# Nanobody design against a PadR N-terminal domain protein

The target was the transcription regulator PadR N-terminal domain-containing protein from the Terrabacteria group.

Target sequence: MVDELGRWAEPGLLVLASLADGDKHGYAITNDVAEQVGVSLGPGTLYAALSRLEERGLIEGLPAEGRRRPYRLTAAGAAELSAQASRMQRLATLSLGRLRMASA

Starting nanobody, numbered sequentially along the chain: DVQLVESGGGLVQPGGSLRLSCAASESNLGKYFMAWYRQGPGEQRELVAVIAKNGSTSYADSVKGRFTISRDNAKNMVYLLMSNLRPEDTAVYYCNRFASPPWGQGTQVTVSS

This is the structural model for those sequences.
Amino acid sequence: MVDELGRWAEPGLLVLASLADGDKHGYAITNDVAEQVGVSLGPGTLYAALSRLEERGLIEGLPAEGRRRPYRLTAAGAAELSAQASRMQRLATLSLGRLRMASA
Amino acid sequence: DVQLVESGGGLVQPGGSLRLSCAASESNLGKYFMAWYRQGPGEQRELVAVIAKNGSTSYADSVKGRFTISRDNAKNMVYLLMSNLRPEDTAVYYCNRFASPPWGQGTQVTVSS
Repeated sequence: MVDELGRWAEPGLLVLASLADGDKHGYAITNDVAEQVGVSLGPGTLYAALSRLEERGLIEGLPAEGRRRPYRLTAAGAAELSAQASRMQRLATLSLGRLRMASA
Repeated sequence: DVQLVESGGGLVQPGGSLRLSCAASESNLGKYFMAWYRQGPGEQRELVAVIAKNGSTSYADSVKGRFTISRDNAKNMVYLLMSNLRPEDTAVYYCNRFASPPWGQGTQVTVSS
């Protein structure tokens, strides 16, 4: 298990989030993540994440249309995304609450 | 917003079975990921099962092999077939489109000898 801040920003989670609103090929995922989250996923990082997620059954590749292969979020991927989003939301609520209560 | 009504709960002995139903009043459930959640006494609500538009499914580890989520798009219904029930399955069960408030009242399942 990852013990550092970087694990909640893992490229896999960003890919799942992008596919939650529709099937996308790799370039569309990269653009969506950059636009919505402000994170630039490099091609190597993106395709490694896609490979890992597909191997775990969290996404599935669809038949290619031309040179591009779209991906789709599976039920398992949706469940994983929901679990991680919930944990992040609890941490955010805790963190902001503690900051609000802190004295100067 | 879609109104979802859960039913089919009850008191059952360990090892028993129940089928829960989720009815939608006005939307085509077939367009969505649909999910069953449960909340035991003093516990947080947990995701139990998910069914995708294309029929693929996913289950929490605690219920794999015992619970089956399904849908009947013609009847606008989602089901949870629960088999080999255990006391730890005791909870209020809710269906939802991925934790989208408001939640229904749920249906109580009690597994007790």

All structures and outcomes described here came from computational predictions of the binding interface, and none was measured.

Step 1. Two swaps were made together in the starting nanobody, V50M in CDR2 and F98H in CDR3. V50 had rested against target A75 and A79, and F98 against target A78 and S82, all in one helix. Computed binding went down, so the starting sequence remained the working design. The variant had no reliable placement on the target. Methionine may have been too long for the space beside the alanines, or histidine too polar for a largely nonpolar patch, but the two effects could not be separated.

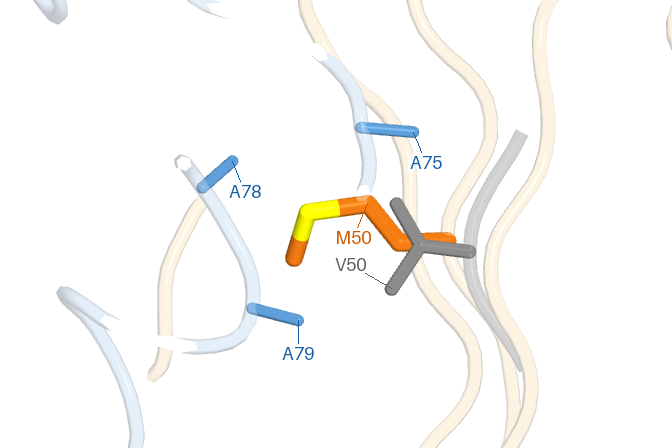
V50M beside target A75, A78 and A79, with the old side chain in gray, the new one in orange and the target's residues in blue. Dashes in these pictures mark polar contacts in a single prediction; the text counts only contacts that most of the models share.

Step 2. The swap S56L put a leucine in CDR2, where the serine had only grazed target A75. The variant was expected to be a weaker binder and was dropped. Its position on the target was too uncertain to read contacts from. A light contact can look like spare room, but this site may have needed something small or polar, and leucine is neither.

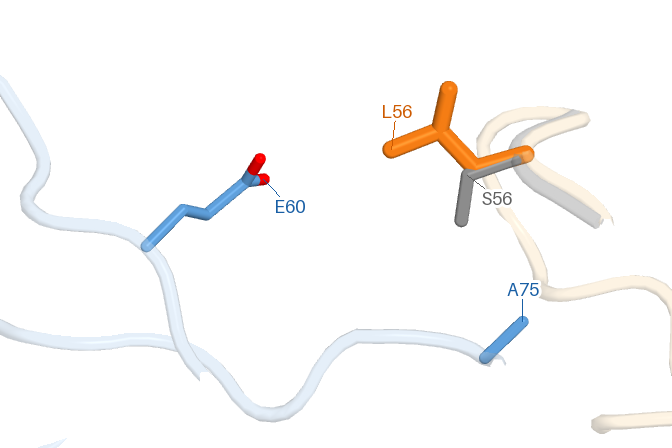
S56L laid onto the earlier design's pose, near target E60 and A75.

Step 3. V50F and S56Y brought aromatic rings into CDR2, replacing the valine that met target A75 and A79 and the serine at the edge of A75. With the pair in place, computed binding fell, and the working design stayed as it was. No dependable complex emerged. Alanines offer little recess for a large ring, so crowding was a plausible cause, though it could not be assigned to either swap.

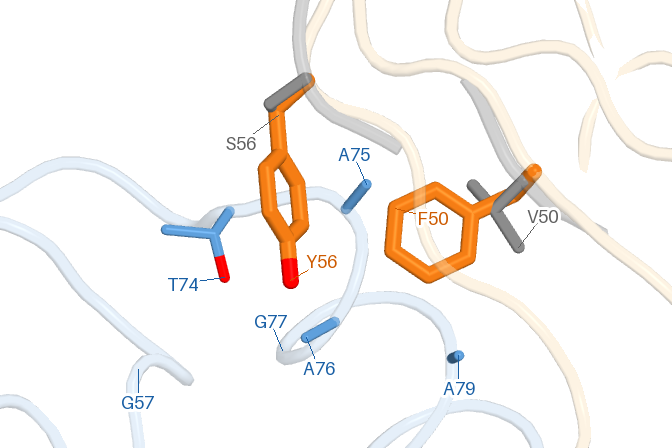
V50F and S56Y laid onto the earlier design's pose, with target G57, T74, A75, A76, G77 and A79.

Step 4. F33V shortened a CDR1 side chain that had lain across target L73, T74, A75 and A78, where a strand leads through a loop into the helix. The result was expected to be a weaker binder, and F33 was retained. The prediction did not settle on a bound arrangement. Valine is also hydrophobic, but it probably lacked the reach and flat face needed to cover that stretch.

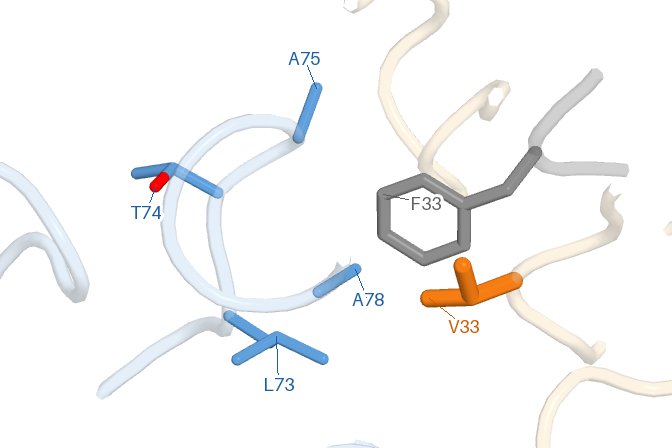
F33V with target L73, T74, A75 and A78.

Step 5. A52G removed a methyl group in CDR2 that had pressed against target A75. Computed binding went up, and this variant became the working design. G52 itself kept only a faint contact with A75, but its neighbors gained partners: binder K53 formed a salt bridge with target D23, and binder N54 came to lie against target R72. Losing the methyl, or gaining glycine's backbone freedom, likely let the loop settle differently against the target.

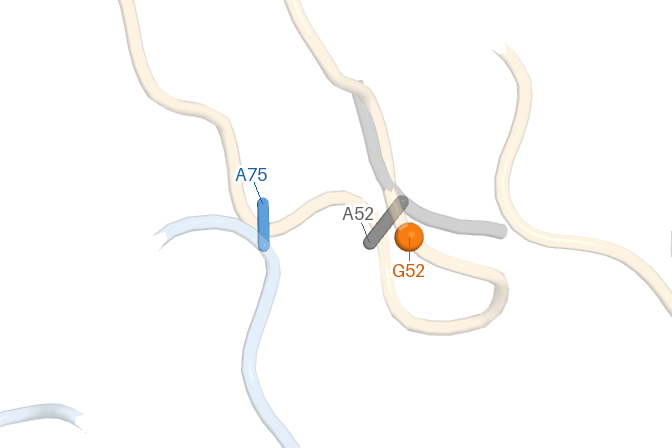
A52G next to target A75.

Step 6. S56L was tried on the G52 background, in which the binder's serine made a hydrogen bond to the backbone of target A75. The variant was expected to be a much weaker binder and was set aside. It could not be placed with confidence. Leucine has no hydroxyl to offer the backbone, and its bulk may also have mattered, since the same swap had done poorly in step 2, when the serine made only a light contact.

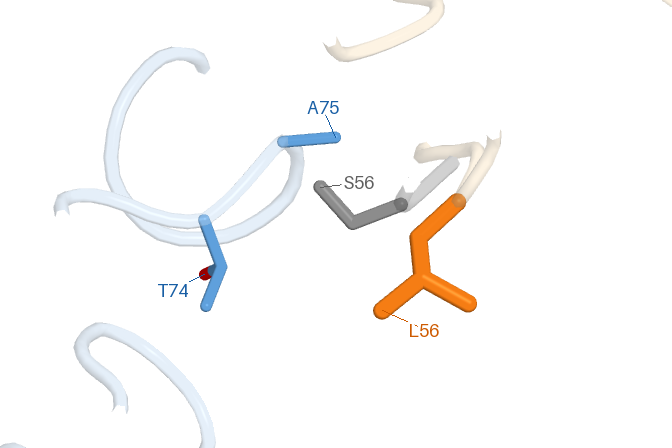
S56L with target T74 and A75.

Step 7. In CDR3, F98L exchanged the ring that sat on target A78 and S82 for a branched aliphatic side chain. This design was expected to be a stronger binder, and L98 joined G52 in the working design. The leucine touched the same target residues, while the salt bridge between binder K53 and target D23 disappeared. The contacts alone did not explain the gain, although leucine may have fitted the helix surface more comfortably than a rigid ring. The salt bridge was apparently dispensable.

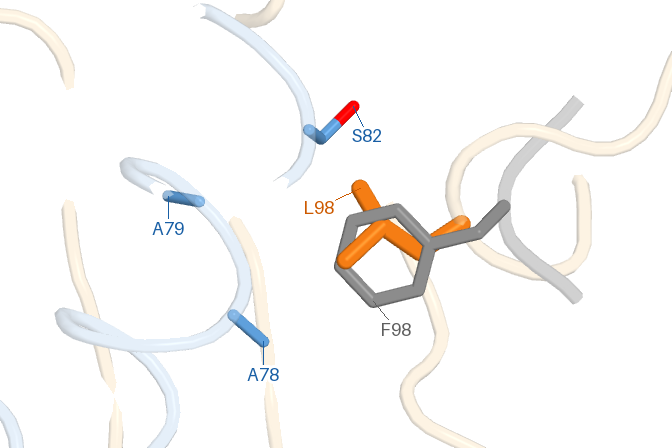
F98L with target A78, A79 and S82.

Step 8. The next CDR3 position received the swap A99L, replacing an alanine that just brushed target S82. Computed binding declined, so the alanine stayed. The leucine did make fuller contact with S82, which showed that more contact need not improve a design. Setting a large hydrophobic group against a small polar residue may have gained too little to pay for accommodating it.

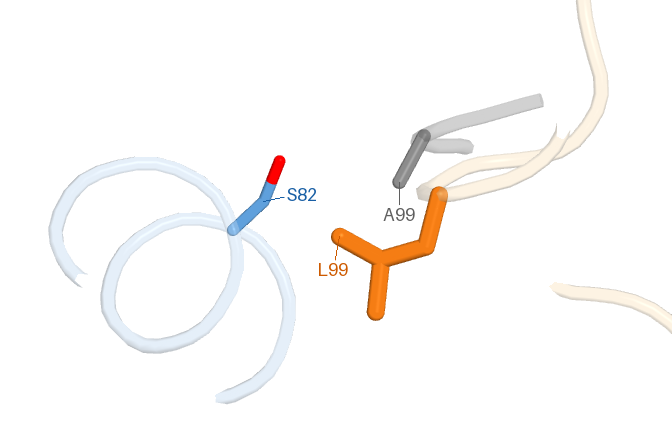
A99L beside target S82.

Step 9. F33Y added a hydroxyl to the CDR1 ring that covered target L73, T74, A75 and A78. The tyrosine version was expected to be a weaker binder and was not carried forward. Y33 formed a hydrogen bond to the backbone of L73 and still lay against L73, A75 and A78, but its contact with T74 was gone. The new bond may not have repaid the cost of taking the hydroxyl out of water and shifting the ring. Together with step 4, this suggested a site suited to a broad, wholly nonpolar side chain.

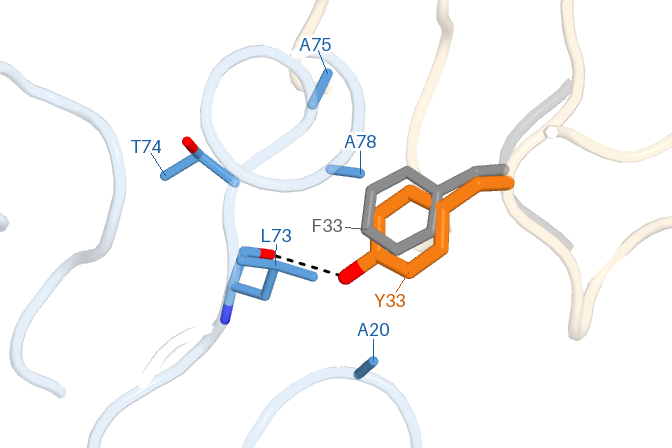
F33Y among target A20, L73, T74, A75 and A78.

Step 10. V50G took away the side chain of a CDR2 residue that, in the working design, leaned on target A75. Computed binding dropped sharply, and the valine was kept. The model gave no trustworthy pose. Glycine probably left a gap over A75 and may have loosened the binder's local structure. The larger residues of steps 1 and 3 had not helped either, which was consistent with a preference for valine's size, though each of those came with a second swap.

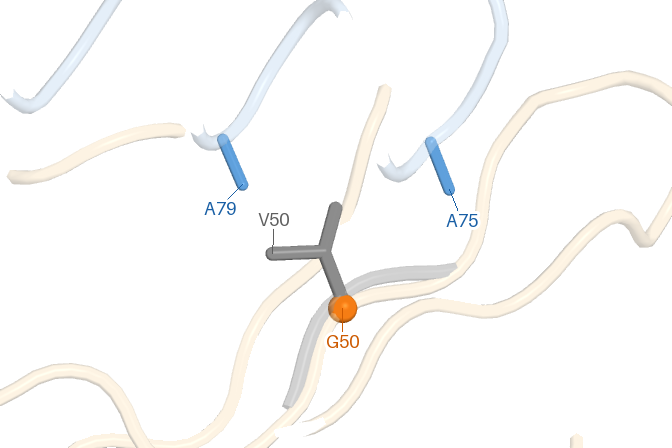
V50G laid onto the earlier design's pose, with target A75 and A79.

Step 11. With S56P, a proline replaced the CDR2 serine that was hydrogen bonded to the backbone of target A75. A much weaker binder was expected, and the working design was left alone. How the variant would sit on the target remained unresolved. Proline has neither a hydroxyl nor a backbone NH, and it restricts the shape of a loop, so it could have disturbed both the bond and the geometry around it.

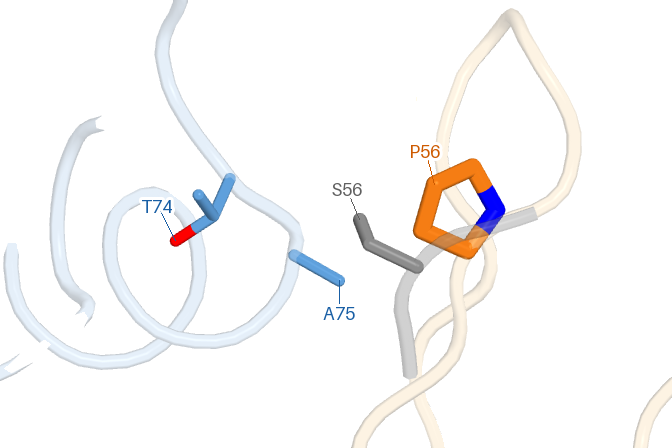
S56P near target T74 and A75.

Step 12. F33M in CDR1 was combined with L98G in CDR3. F33 had spanned target L73, T74, A75 and A78, and L98 had covered target A78 and S82. Computed binding went down steeply, and neither swap was adopted. No convincing complex was predicted. A flexible chain in place of the ring and no side chain in place of the leucine probably thinned the hydrophobic cover around A78, but the share due to each was unknown.

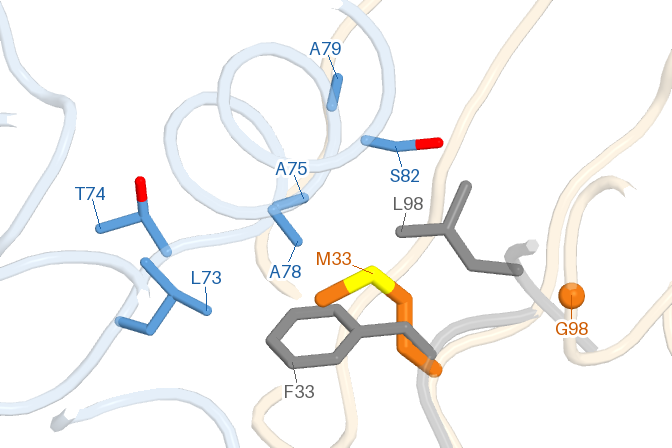
F33M and L98G laid onto the earlier design's pose, with target L73, T74, A75, A78, A79 and S82.

Step 13. N28P altered a CDR1 residue that had no consistent contact with the target. Computed binding was essentially unchanged, and the working design kept its asparagine. The proline made no lasting contact either. This part of the loop seemed to lie outside the interface, where a stiffer backbone had little effect.

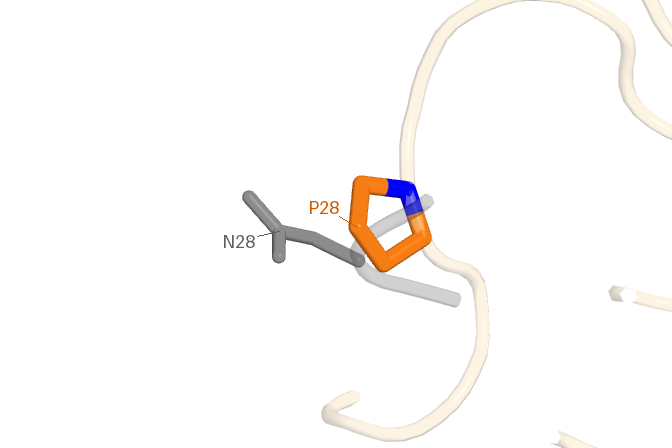
N28P, with no target residue close enough to be drawn.

Step 14. S56A removed only the hydroxyl from the CDR2 serine that bonded to the backbone of target A75. The variant was expected to be a far weaker binder, so S56 remained. The prediction found no secure placement for it. Because alanine adds no bulk, crowding was an unlikely explanation here. Every replacement tried at this position had lacked a short side chain bearing a hydroxyl, and this one pointed most directly to the importance of that group.

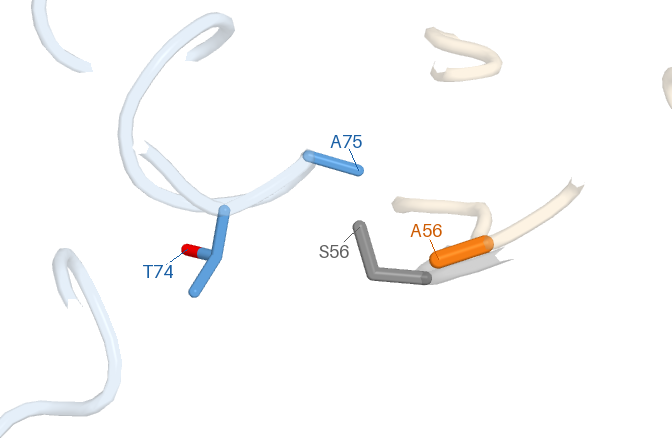
S56A with target T74 and A75.

Step 15. L98A trimmed the CDR3 leucine that lay on target A78 and S82 to a methyl group. Computed binding fell a long way, and the swap was discarded. The binder no longer had a well-defined position on the target. Alanine was probably too short to reach across this part of the helix. Since leucine had also outperformed phenylalanine, the site appeared to favor a medium-sized aliphatic side chain.

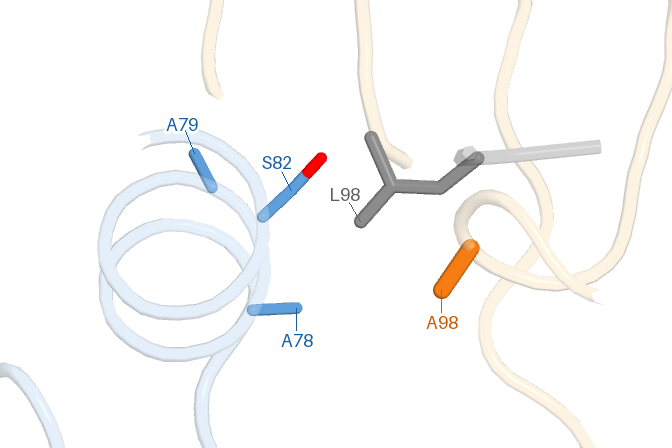
L98A with target A78, A79 and S82.

Step 16. N54H and S58F were introduced together in CDR2. N54 had rested on target R72, and S58 on target A75 and A76. The double variant was expected to be a stronger binder and became the working design. H54 stayed against R72, while F58 kept the contacts with A75 and A76 and extended to A79. The phenylalanine may have covered more of the nonpolar helix face, and the histidine ring may have offered the arginine a broader surface. Neither swap was tested alone, so the gain belonged to the pair.

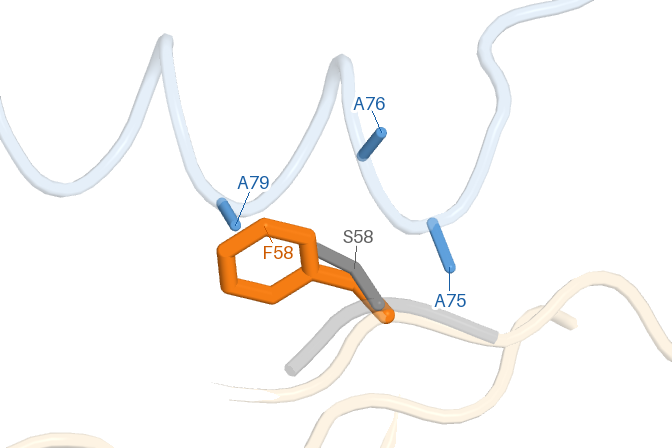
S58F with target A75, A76 and A79.

The best design overall was the one from step 16, which carried A52G, N54H, S58F and F98L. It was expected to be a much stronger binder than the starting nanobody, and its interface was predicted with confidence.

Final sequence: DVQLVESGGGLVQPGGSLRLSCAASESNLGKYFMAWYRQGPGEQRELVAVIGKHGSTFYADSVKGRFTISRDNAKNMVYLLMSNLRPEDTAVYYCNRLASPPWGQGTQVTVSS

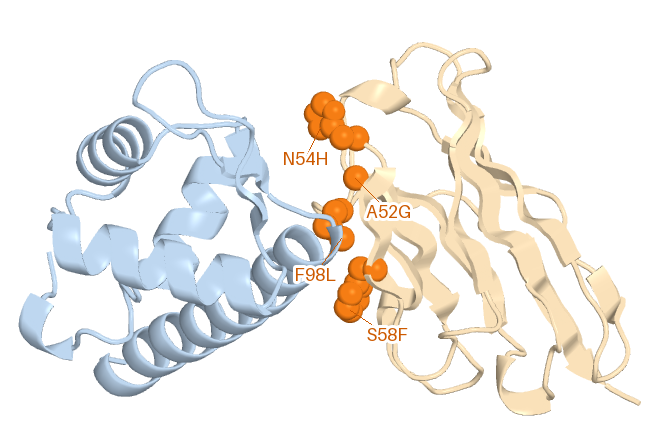
The whole final complex, with the target in pale blue, the binder in pale orange and the side chains that differ from the start as orange spheres.

The predictions favored a binder that covered the target's alanine-rich helix face (A75, A76, A78, A79 and S82) and the preceding R72, L73 and T74 with closely fitted, mostly nonpolar side chains. On the binder, that meant phenylalanine at 33 across L73, T74, A75 and A78, valine at 50 on A75, and leucine at 98 on A78 and S82, with framework L47 meeting A79. The key polar residue was binder S56, which lay against target T74 and hydrogen bonded to the backbone of A75. Glycine was preferred to alanine at binder position 52, and the combination of H54 against target R72 and F58 over the helix alanines was also favored.

The predictions argued against replacing binder S56, shrinking the side chains at 33, 50 or 98, adding a hydroxyl to the ring at 33, or putting leucine at 99. Larger residues at 50 and histidine at 98 also looked unpromising, though they were seen only in paired swaps. An added hydrogen bond or a fuller contact was not enough to raise computed binding, and the fit of each side chain to its own patch of the target appeared to matter more.